# A nanobody against ribosomal protein uL5

The target is the bacterial large ribosomal subunit protein uL5: MKSLLEKINKDLRPTLQKELGVKNIHSLPSVAKTVINVGIRSDVGDKKVIENIIQDLKAIAGQSPVKTLAKKSVSAFKVREGQVVGLMVTLRGRRMYDFLDKLMNVTLARVRDFRGLEEKGFDSSGNYSIGLKDQTAFPEISSDQMKTPFGLQVTIVMRAENKDHAKKFLKLIGLPLKK

The starting nanobody, numbered sequentially along its chain: QVQLVESGGGSVQAGGSLRLSCAASGNILGILNLGWFRQAPGKEREGVAALNTGSGSTYYADSVKGRFTVSLDNAKNTVYLQMNSLKPEDTALYYCAALVSELTRDGRGPDARIYWGQGTQVTVSA

The predicted pose of the binder on its target:
Amino acid sequence: MKSLLEKINKDLRPTLQKELGVKNIHSLPSVAKTVINVGIRSDVGDKKVIENIIQDLKAIAGQSPVKTLAKKSVSAFKVREGQVVGLMVTLRGRRMYDFLDKLMNVTLARVRDFRGLEEKGFDSSGNYSIGLKDQTAFPEISSDQMKTPFGLQVTIVMRAENKDHAKKFLKLIGLPLKK
Amino acid sequence: QVQLVESGGGSVQAGGSLRLSCAASGNILGILNLGWFRQAPGKEREGVAALNTGSGSTYYADSVKGRFTVSLDNAKNTVYLQMNSLKPEDTALYYCAALVSELTRDGRGPDARIYWGQGTQVTVSA
């Protein structure tokens, strides 16, 4: 089966160049990186819960996450400087496109009541952000274990001349936007 | 970004009760904690009550323990502050706050940020 990256390079590039009216093929939009963030809550089964989330995220992304630490104490929330507040994975290259292919074609279809992604997920630069309510939408995650759900924030960072080009690219590769 | 909208403030006599509400909207998946702060005239803002959205654990300032209760309705993304046995010293502008983990567009990765509501006035008369 042809990978998403192979489809882009071989099949979609000519279509996109014609649709955008771009003379230089190097001016075509592309995905620079994809960032996955998981917010870490501070107090329920702290170390074991964090390790379980790390293993799930590692399975989902295909690489180990890095920890993000609180820069400043917030005593009212019982958060201390140096405390883990997030897990992040930055994906690039072939691994990134394989993840995006899975996200768009498998994971989003498994989301309960999924009716398409909203246009407001685009920022002014054409980057797109997706929130997933819990990890069980990913096929790597067993749904029959008693696990604490965690949300994932996925940001697709685009390299494009403008927002319109970025939107057209993401639609072309299969981002399932609402009509 | 997260938006927080407070309601339920007002005036009450000492010994009375009020219930504050704060509805959260926007990118709520990153909310780690929700809570209430207050600022009386001439004083610094202080934490009153907070809730961890994962575990449901609650935290209270010593001055309000036993009188105030914080709770969360996950379905409505709304945090409440039930204030009983109110005292004149509870008079303050009450703020809803959220501690949020968010992705940055520039690739710096997540950071923990505090978002604030506009505040709702609580006045307790003797």

All structures and binding effects described here are computed predictions, not measurements.

## Around target Phe77 and Gly131

In round 1, swapping in G35N and S57R is predicted to leave the nanobody about as good a binder. Asn35 rests against target Phe77, which the glycine only grazed, while Arg57 trades a faint contact with target Asp43 for one with Val44. The binder settles differently, gaining hydrogen bonds to target Arg41 and Val85 but losing the salt bridge from its Asp111 to target Lys71. These effects may cancel, and the starting design remains the parent.

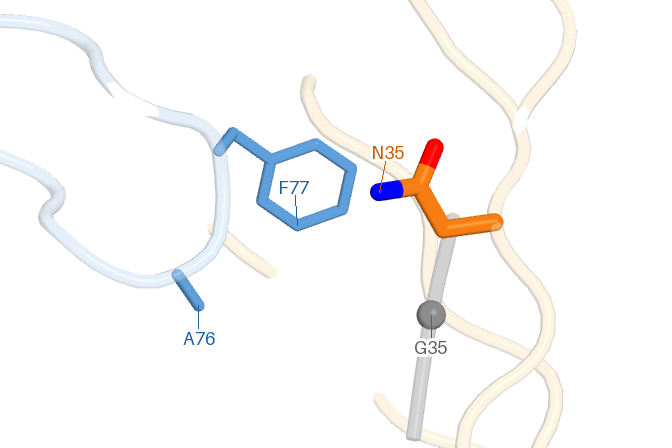
G35N near target Ala76 and Phe77, with the old side chain in gray, the new one in orange and target residues in blue. Dashes in these pictures mark polar contacts in a single prediction; some don't hold up in repeat predictions, and the text doesn't count them.

The round 2 variant, L29F with G109T, is expected to gain affinity. In CDR1, Phe29 keeps the leucine's contacts with target Gly131 and Leu132 but lets go of Lys133. In CDR3, Thr109 gives up the glycine's slight touch on target Met88, which binder Leu103 now reaches. A flat ring may suit the exposed surface at the target's glycine, though neither change is tested alone. This becomes the parent.

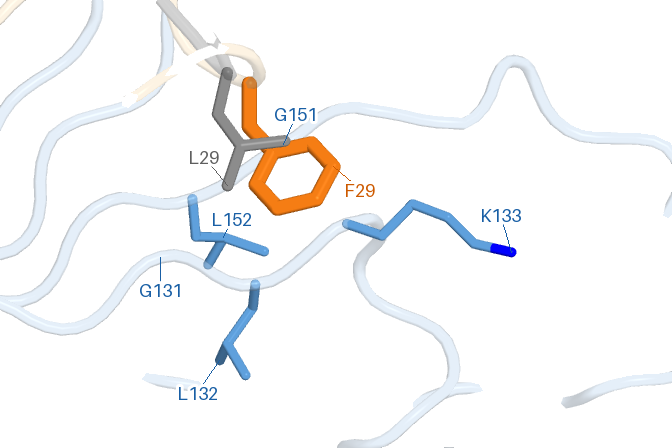
L29F beside target Gly131, Leu132 and Lys133.

In round 3, L34I with L99V reduces predicted binding, and both are dropped. Binder residue 34 only brushes target Phe77 in either form. Leu99 touches both Phe77 and Val79 of the target, whereas the shorter valine reaches only Phe77, so lost hydrophobic coverage is a plausible cause.

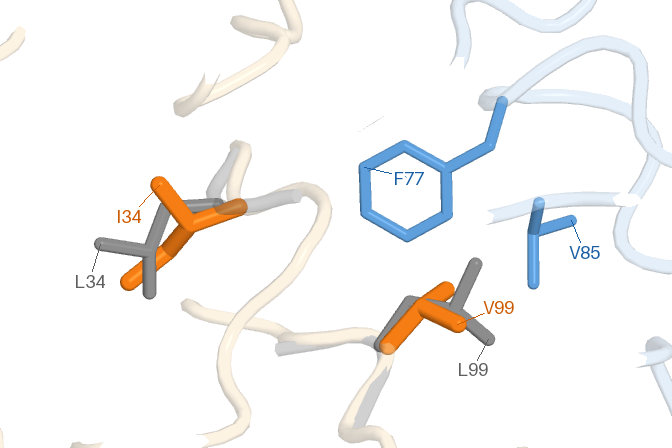
L99V and L34I with target Phe77 and Val85, the old binder overlaid on the new pose.

## CDR3 along the target's strands

Round 4 brings L103H, and modelled binding is diminished. Histidine meets the same target residues as leucine, Val35 and Met88, but a polar ring is probably a poorer partner for these greasy side chains. The hydrogen bond from binder Ser101 to target Asn37 also goes. Leu103 stays.

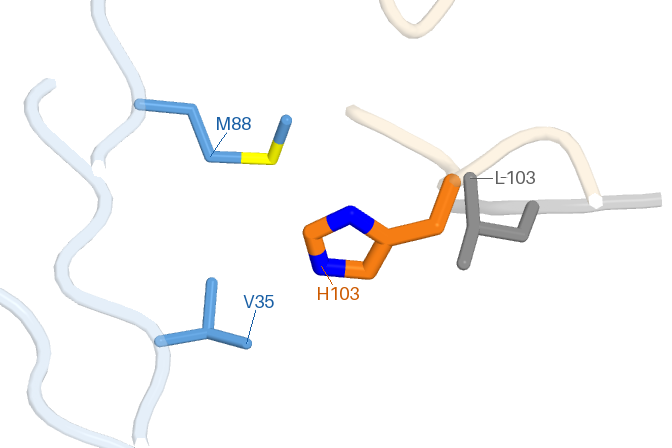
L103H with target Val35 and Met88, the old binder overlaid on the new pose.

Swapping in D106P in round 5 is predicted to make a weaker binder. The aspartate has no lasting contact with the target, and proline merely skims target Lys33. The contacts do not explain the loss, although proline may constrain the loop awkwardly. The parent is unchanged.

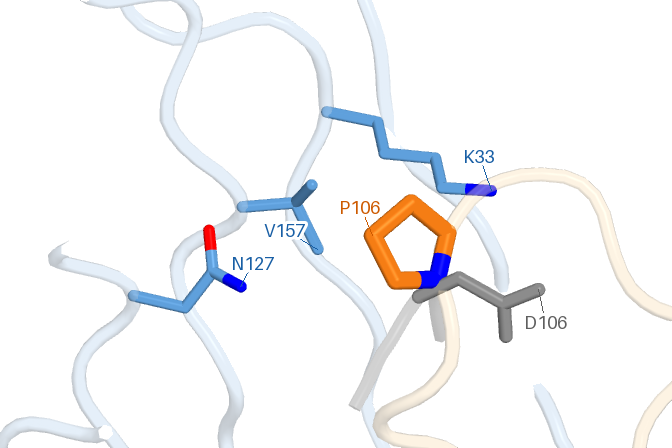
D106P near target Lys33, Asn127 and Val157.

The round 6 variant, S101L with D106N, should gain affinity according to the predictions. Ser101 hydrogen-bonds to target Asn37; leucine instead lies against target Val85 and bonds to Gln153 through its backbone. Asn106, like the aspartate, stays clear of the target. Burying a hydrophobic side chain on the strands is the likelier explanation, but the pair is not separated. Both changes go forward.

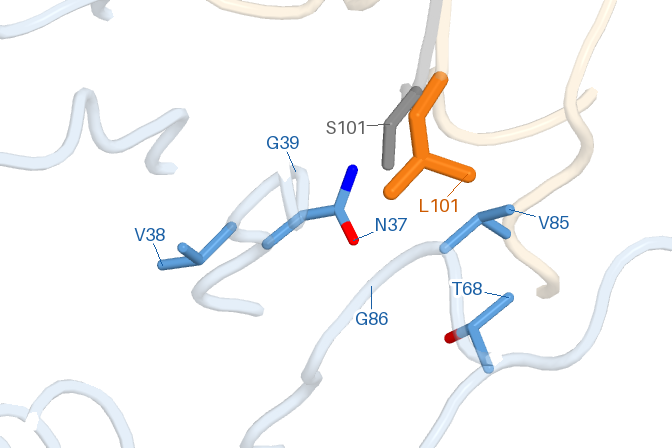
S101L among target Asn37, Gly39, Thr68 and Val85.

## CDR2 and its neighbouring loops

In round 7, S57F with A98S lowers computed binding, so neither is kept. Binder Ser57 hydrogen-bonds to target Asp43, and phenylalanine can only lean on that residue, offering a carboxylate no good donor. Binder residue 98 is marginal to target Phe77 before and after.

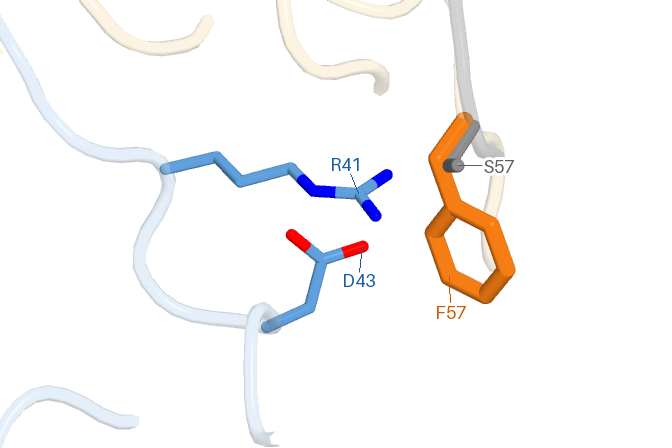
S57F with target Arg41 and Asp43, the old binder overlaid on the new pose.

Round 8 tries V100T, and predicted binding is enhanced. Neither side chain holds a contact with the target, so the contacts offer no explanation. Threonine is shaped like valine but more polar, which might suit this spot in CDR3. The variant becomes the parent.

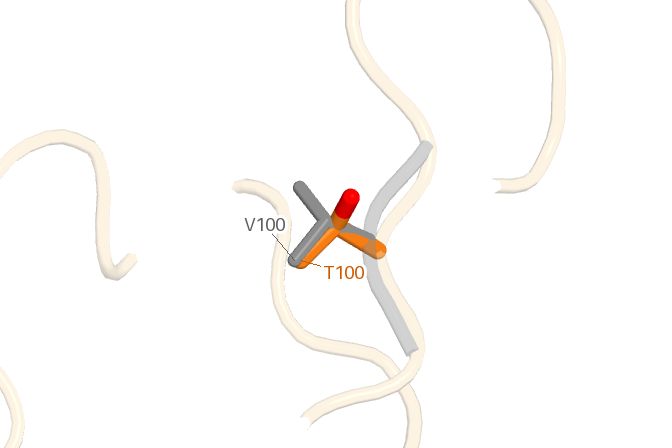
V100T, with no target residue close enough to draw.

Swapping in N33G in round 9 is expected to weaken the binder. Asn33 sits against target Phe77, which glycine can hardly reach. Hydrogen bonds also disappear between the binder's Ile31 backbone and target Arg41, and between binder Tyr59 and target Asp43, suggesting a wider loosening. The parent keeps Asn33.

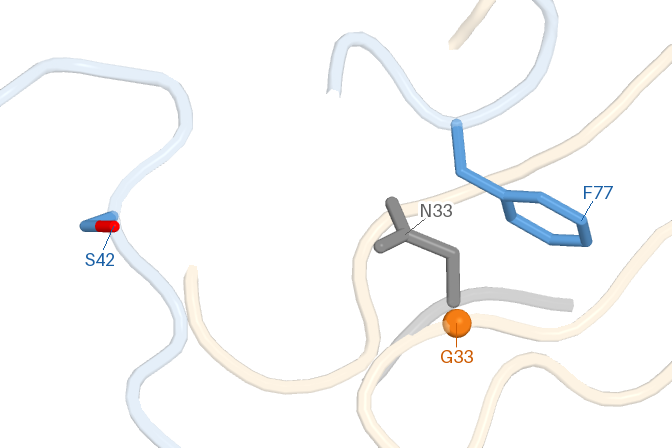
N33G near target Ser42 and Phe77.

The round 10 variant, N52M with Y59F, is predicted to lose a great deal of affinity and is set aside. Asn52 lies against target Arg41, whereas methionine reaches to Asp43 and Lys78. Phe59 keeps the tyrosine's contact with target Lys78 but lacks the hydroxyl that bonds to Asp43. The bonds from binder Ile31 to Arg41 and Ser57 to Asp43 go too. Together, the changes seem to strip polar partners from a charged target loop.

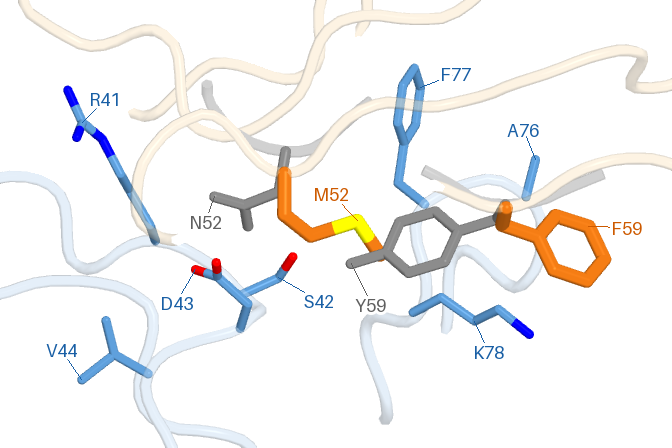
N52M and Y59F among target Arg41, Asp43, Phe77 and Lys78.

In round 11, Y59N with L101R sharply reduces modelled binding, and the parent stands. Asn59 still meets target Lys78 but no longer bonds to Asp43. Leu101 covers target Gly39 and Val85; arginine keeps Val85, leaves Gly39 and extends to Gly86 and Thr68, hydrogen-bonding to the latter. Binder Pro110 loses target Thr68 and Met88, perhaps crowded out. Either change could be responsible.

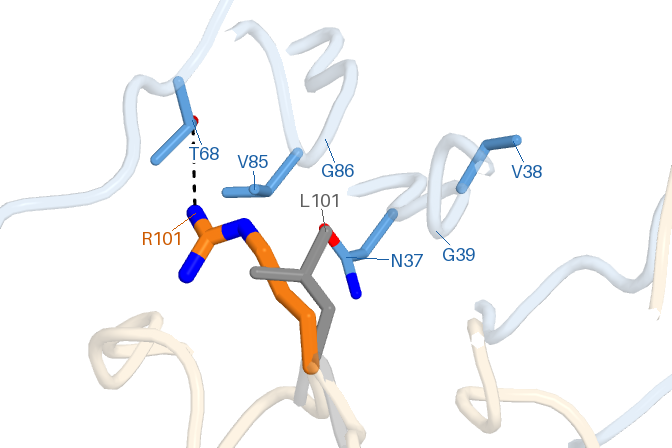
L101R with target Gly39, Thr68, Val85 and Gly86.

Round 12 combines L34M, G54Y, S55K and L103F, and predicted binding is diminished. Met34 remains peripheral to target Phe77. Tyr54 reaches target Val44, Val49 and Thr148, where glycine only brushed Arg41. Lys55 loses the serine's bond to target Asp43, and Phe103 moves from target Val35 and Thr155 to Asn37, Val38 and Gln153. The binder repositions, and its Ser57 and Tyr59 also release Asp43. The new packing apparently fails to repay those bonds, and nothing is kept.

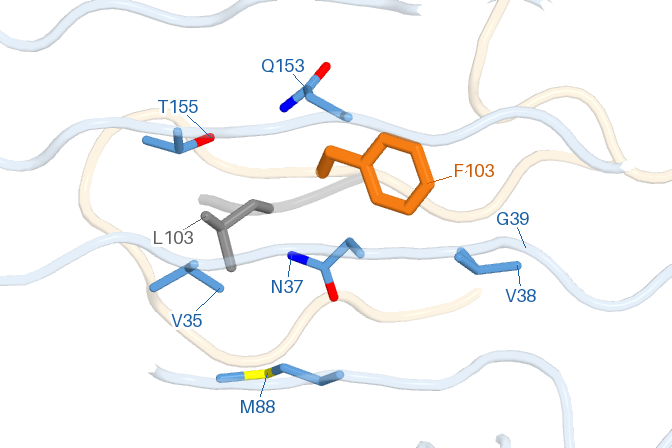
L103F among target Val35, Asn37, Val38, Gln153 and Thr155.

## Target Gly39, Arg41 and Val85

Swapping in L32Q, T53W, P110Y and D111E in round 13 is predicted to leave a far weaker binder. In the parent, Leu32 covers target Gly39, Thr53 bonds to Arg41, Pro110 rests on Asn37, Thr68 and Met88, and Asp111 grazes Lys71. The variant cannot be placed reliably on the target, so its contacts are unknown and no one change can be blamed. All four are dropped.

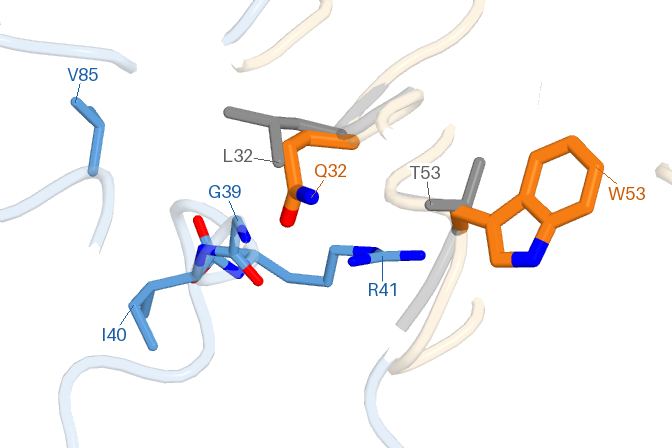
L32Q and T53W near target Gly39, Arg41 and Val85, the variant overlaid on the earlier design's pose.

The round 14 variant, T53V, is expected to lose much of its affinity. Valine puts a methyl in place of the threonine hydroxyl, and the hydrogen bond to target Arg41 is gone. The binder moves, and its Ser55 and Ser57 both lose target Asp43. That hydroxyl seems to help anchor CDR2, and Thr53 stays.

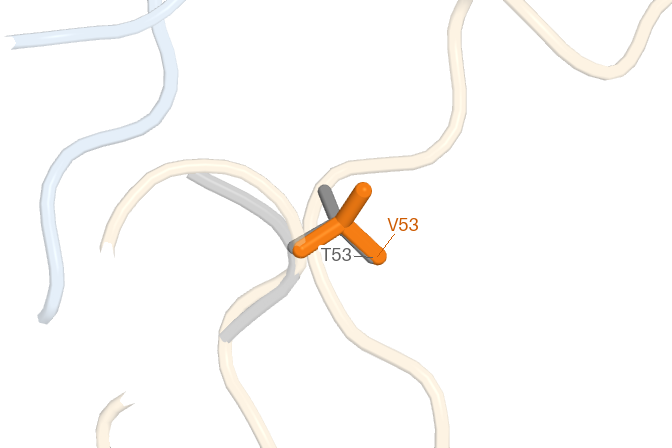
T53V, the old binder overlaid on the new pose, with no target residue close enough to draw.

In round 15, L101T greatly reduces computed binding. Threonine still touches target Val85 but no longer covers Gly39, and binder Ile31, Ser57 and Tyr59 lose their bonds to target Arg41 or Asp43. Leucine, which is retained, probably fills this site better than a short polar side chain can.

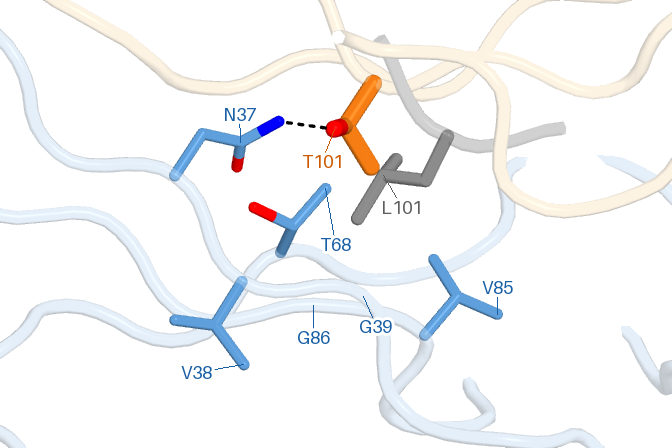
L101T with target Gly39 and Val85.

Round 16 tests L32V, and predicted binding is severely diminished. Leu32 lies over target Gly39, while the valine variant finds no trustworthy placement. Both are hydrophobic, so leucine's length and shape seem to matter, perhaps to reach a target residue that has no side chain. Leu32 stays.

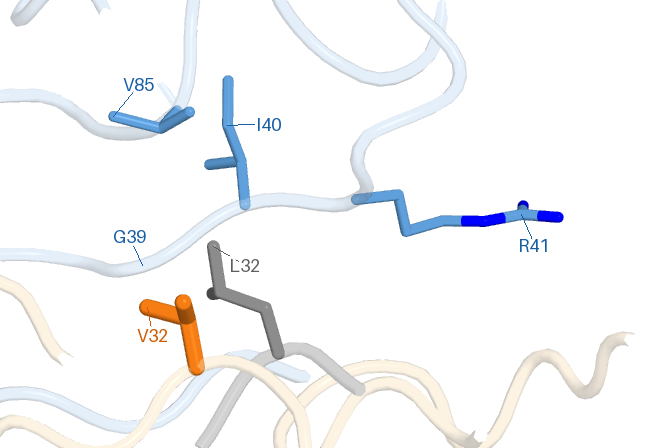
L32V near target Gly39, Ile40, Arg41 and Val85.

## CDR1 and the far end of CDR3

Swapping in I28T, G30S, N33G and A112L in round 17 is predicted to give a stronger binder. Thr28 just reaches target Arg41, which isoleucine did not, and binder residue 30 stays out of contact. Gly33 again gives up most of the contact with target Phe77. Leu112 meets target Val85, where alanine made no steady contribution, and this added hydrophobic contact is a reasonable candidate for the gain. Since N33G was unfavourable alone, its companions presumably offset it or alter its context. All four enter the parent.

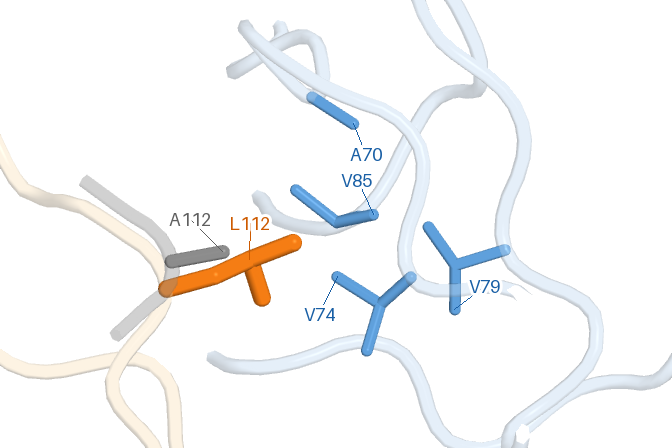
A112L among target Ala70, Val74, Val79 and Val85.

The round 18 variant, S55K with L112N, is expected to lose affinity. Lys55 only skims target Arg41, Ser42 and Asp43, without the serine's bond to Asp43. Asn112 leaves target Val85 for Ala70 and bonds to the backbone of Lys71 and Lys72. These new polar contacts apparently do not make up for what the pair removes, and both changes are dropped.

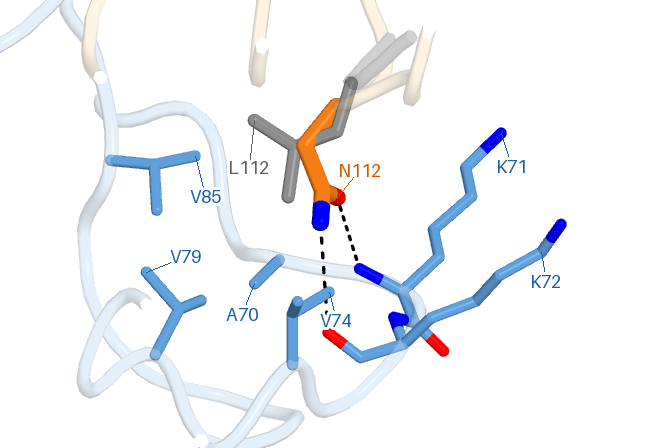
L112N with target Ala70, Lys71, Lys72 and Val85.

## The whole interface

The best design is the round 17 variant, carrying I28T, L29F, G30S, N33G, V100T, S101L, D106N, G109T and A112L. It is predicted to bind far better than the start, with a confidently modelled interface.

Its sequence: QVQLVESGGGSVQAGGSLRLSCAASGNTFSILGLGWFRQAPGKEREGVAALNTGSGSTYYADSVKGRFTVSLDNAKNTVYLQMNSLKPEDTALYYCAALTLELTRNGRTPDLRIYWGQGTQVTVSA

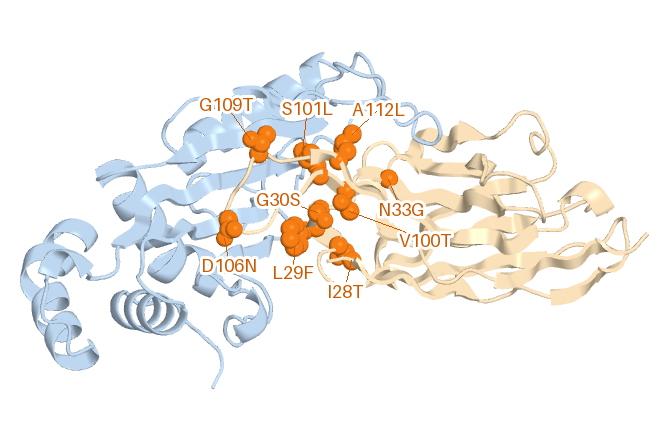
The final complex, with the target in pale blue, the binder in pale orange and side chains that differ from the start as orange spheres.

On the target's strands, the predictions favor hydrophobic side chains of about leucine's size. Binder Leu32 and Leu101 cover target Gly39, Leu101 and Leu112 meet Val85, and Leu103 lies on Val35, Asn37 and Gln153. Alongside them, binder Pro110 rests on target Asn37, Thr68 and Met88, and Phe29 on Gly131 and Gln153. The target's Phe77 is surrounded by binder Phe37, Ala50, Tyr59 and Leu99.

At the target's Arg41 to Asp43 loop, the predictions favor small polar residues in CDR2. Binder Asn52 bonds to the Arg41 backbone, and Ser55 and Ser57 bond to Asp43, with the CDR1 backbone also holding Arg41. Thr53 is worth keeping, although its own bond is not evident in the final model. Away from the contacts, the predictions prefer threonine to valine at binder position 100.

They argue against shortening Leu32, putting threonine at 101 or histidine at 103, introducing proline at 106, and removing the hydroxyl at 53. With less certainty, because the changes came in groups, they also disfavor shortening Leu99, a polar residue at 112, and replacing the CDR2 side chains that hydrogen-bond to target Asp43.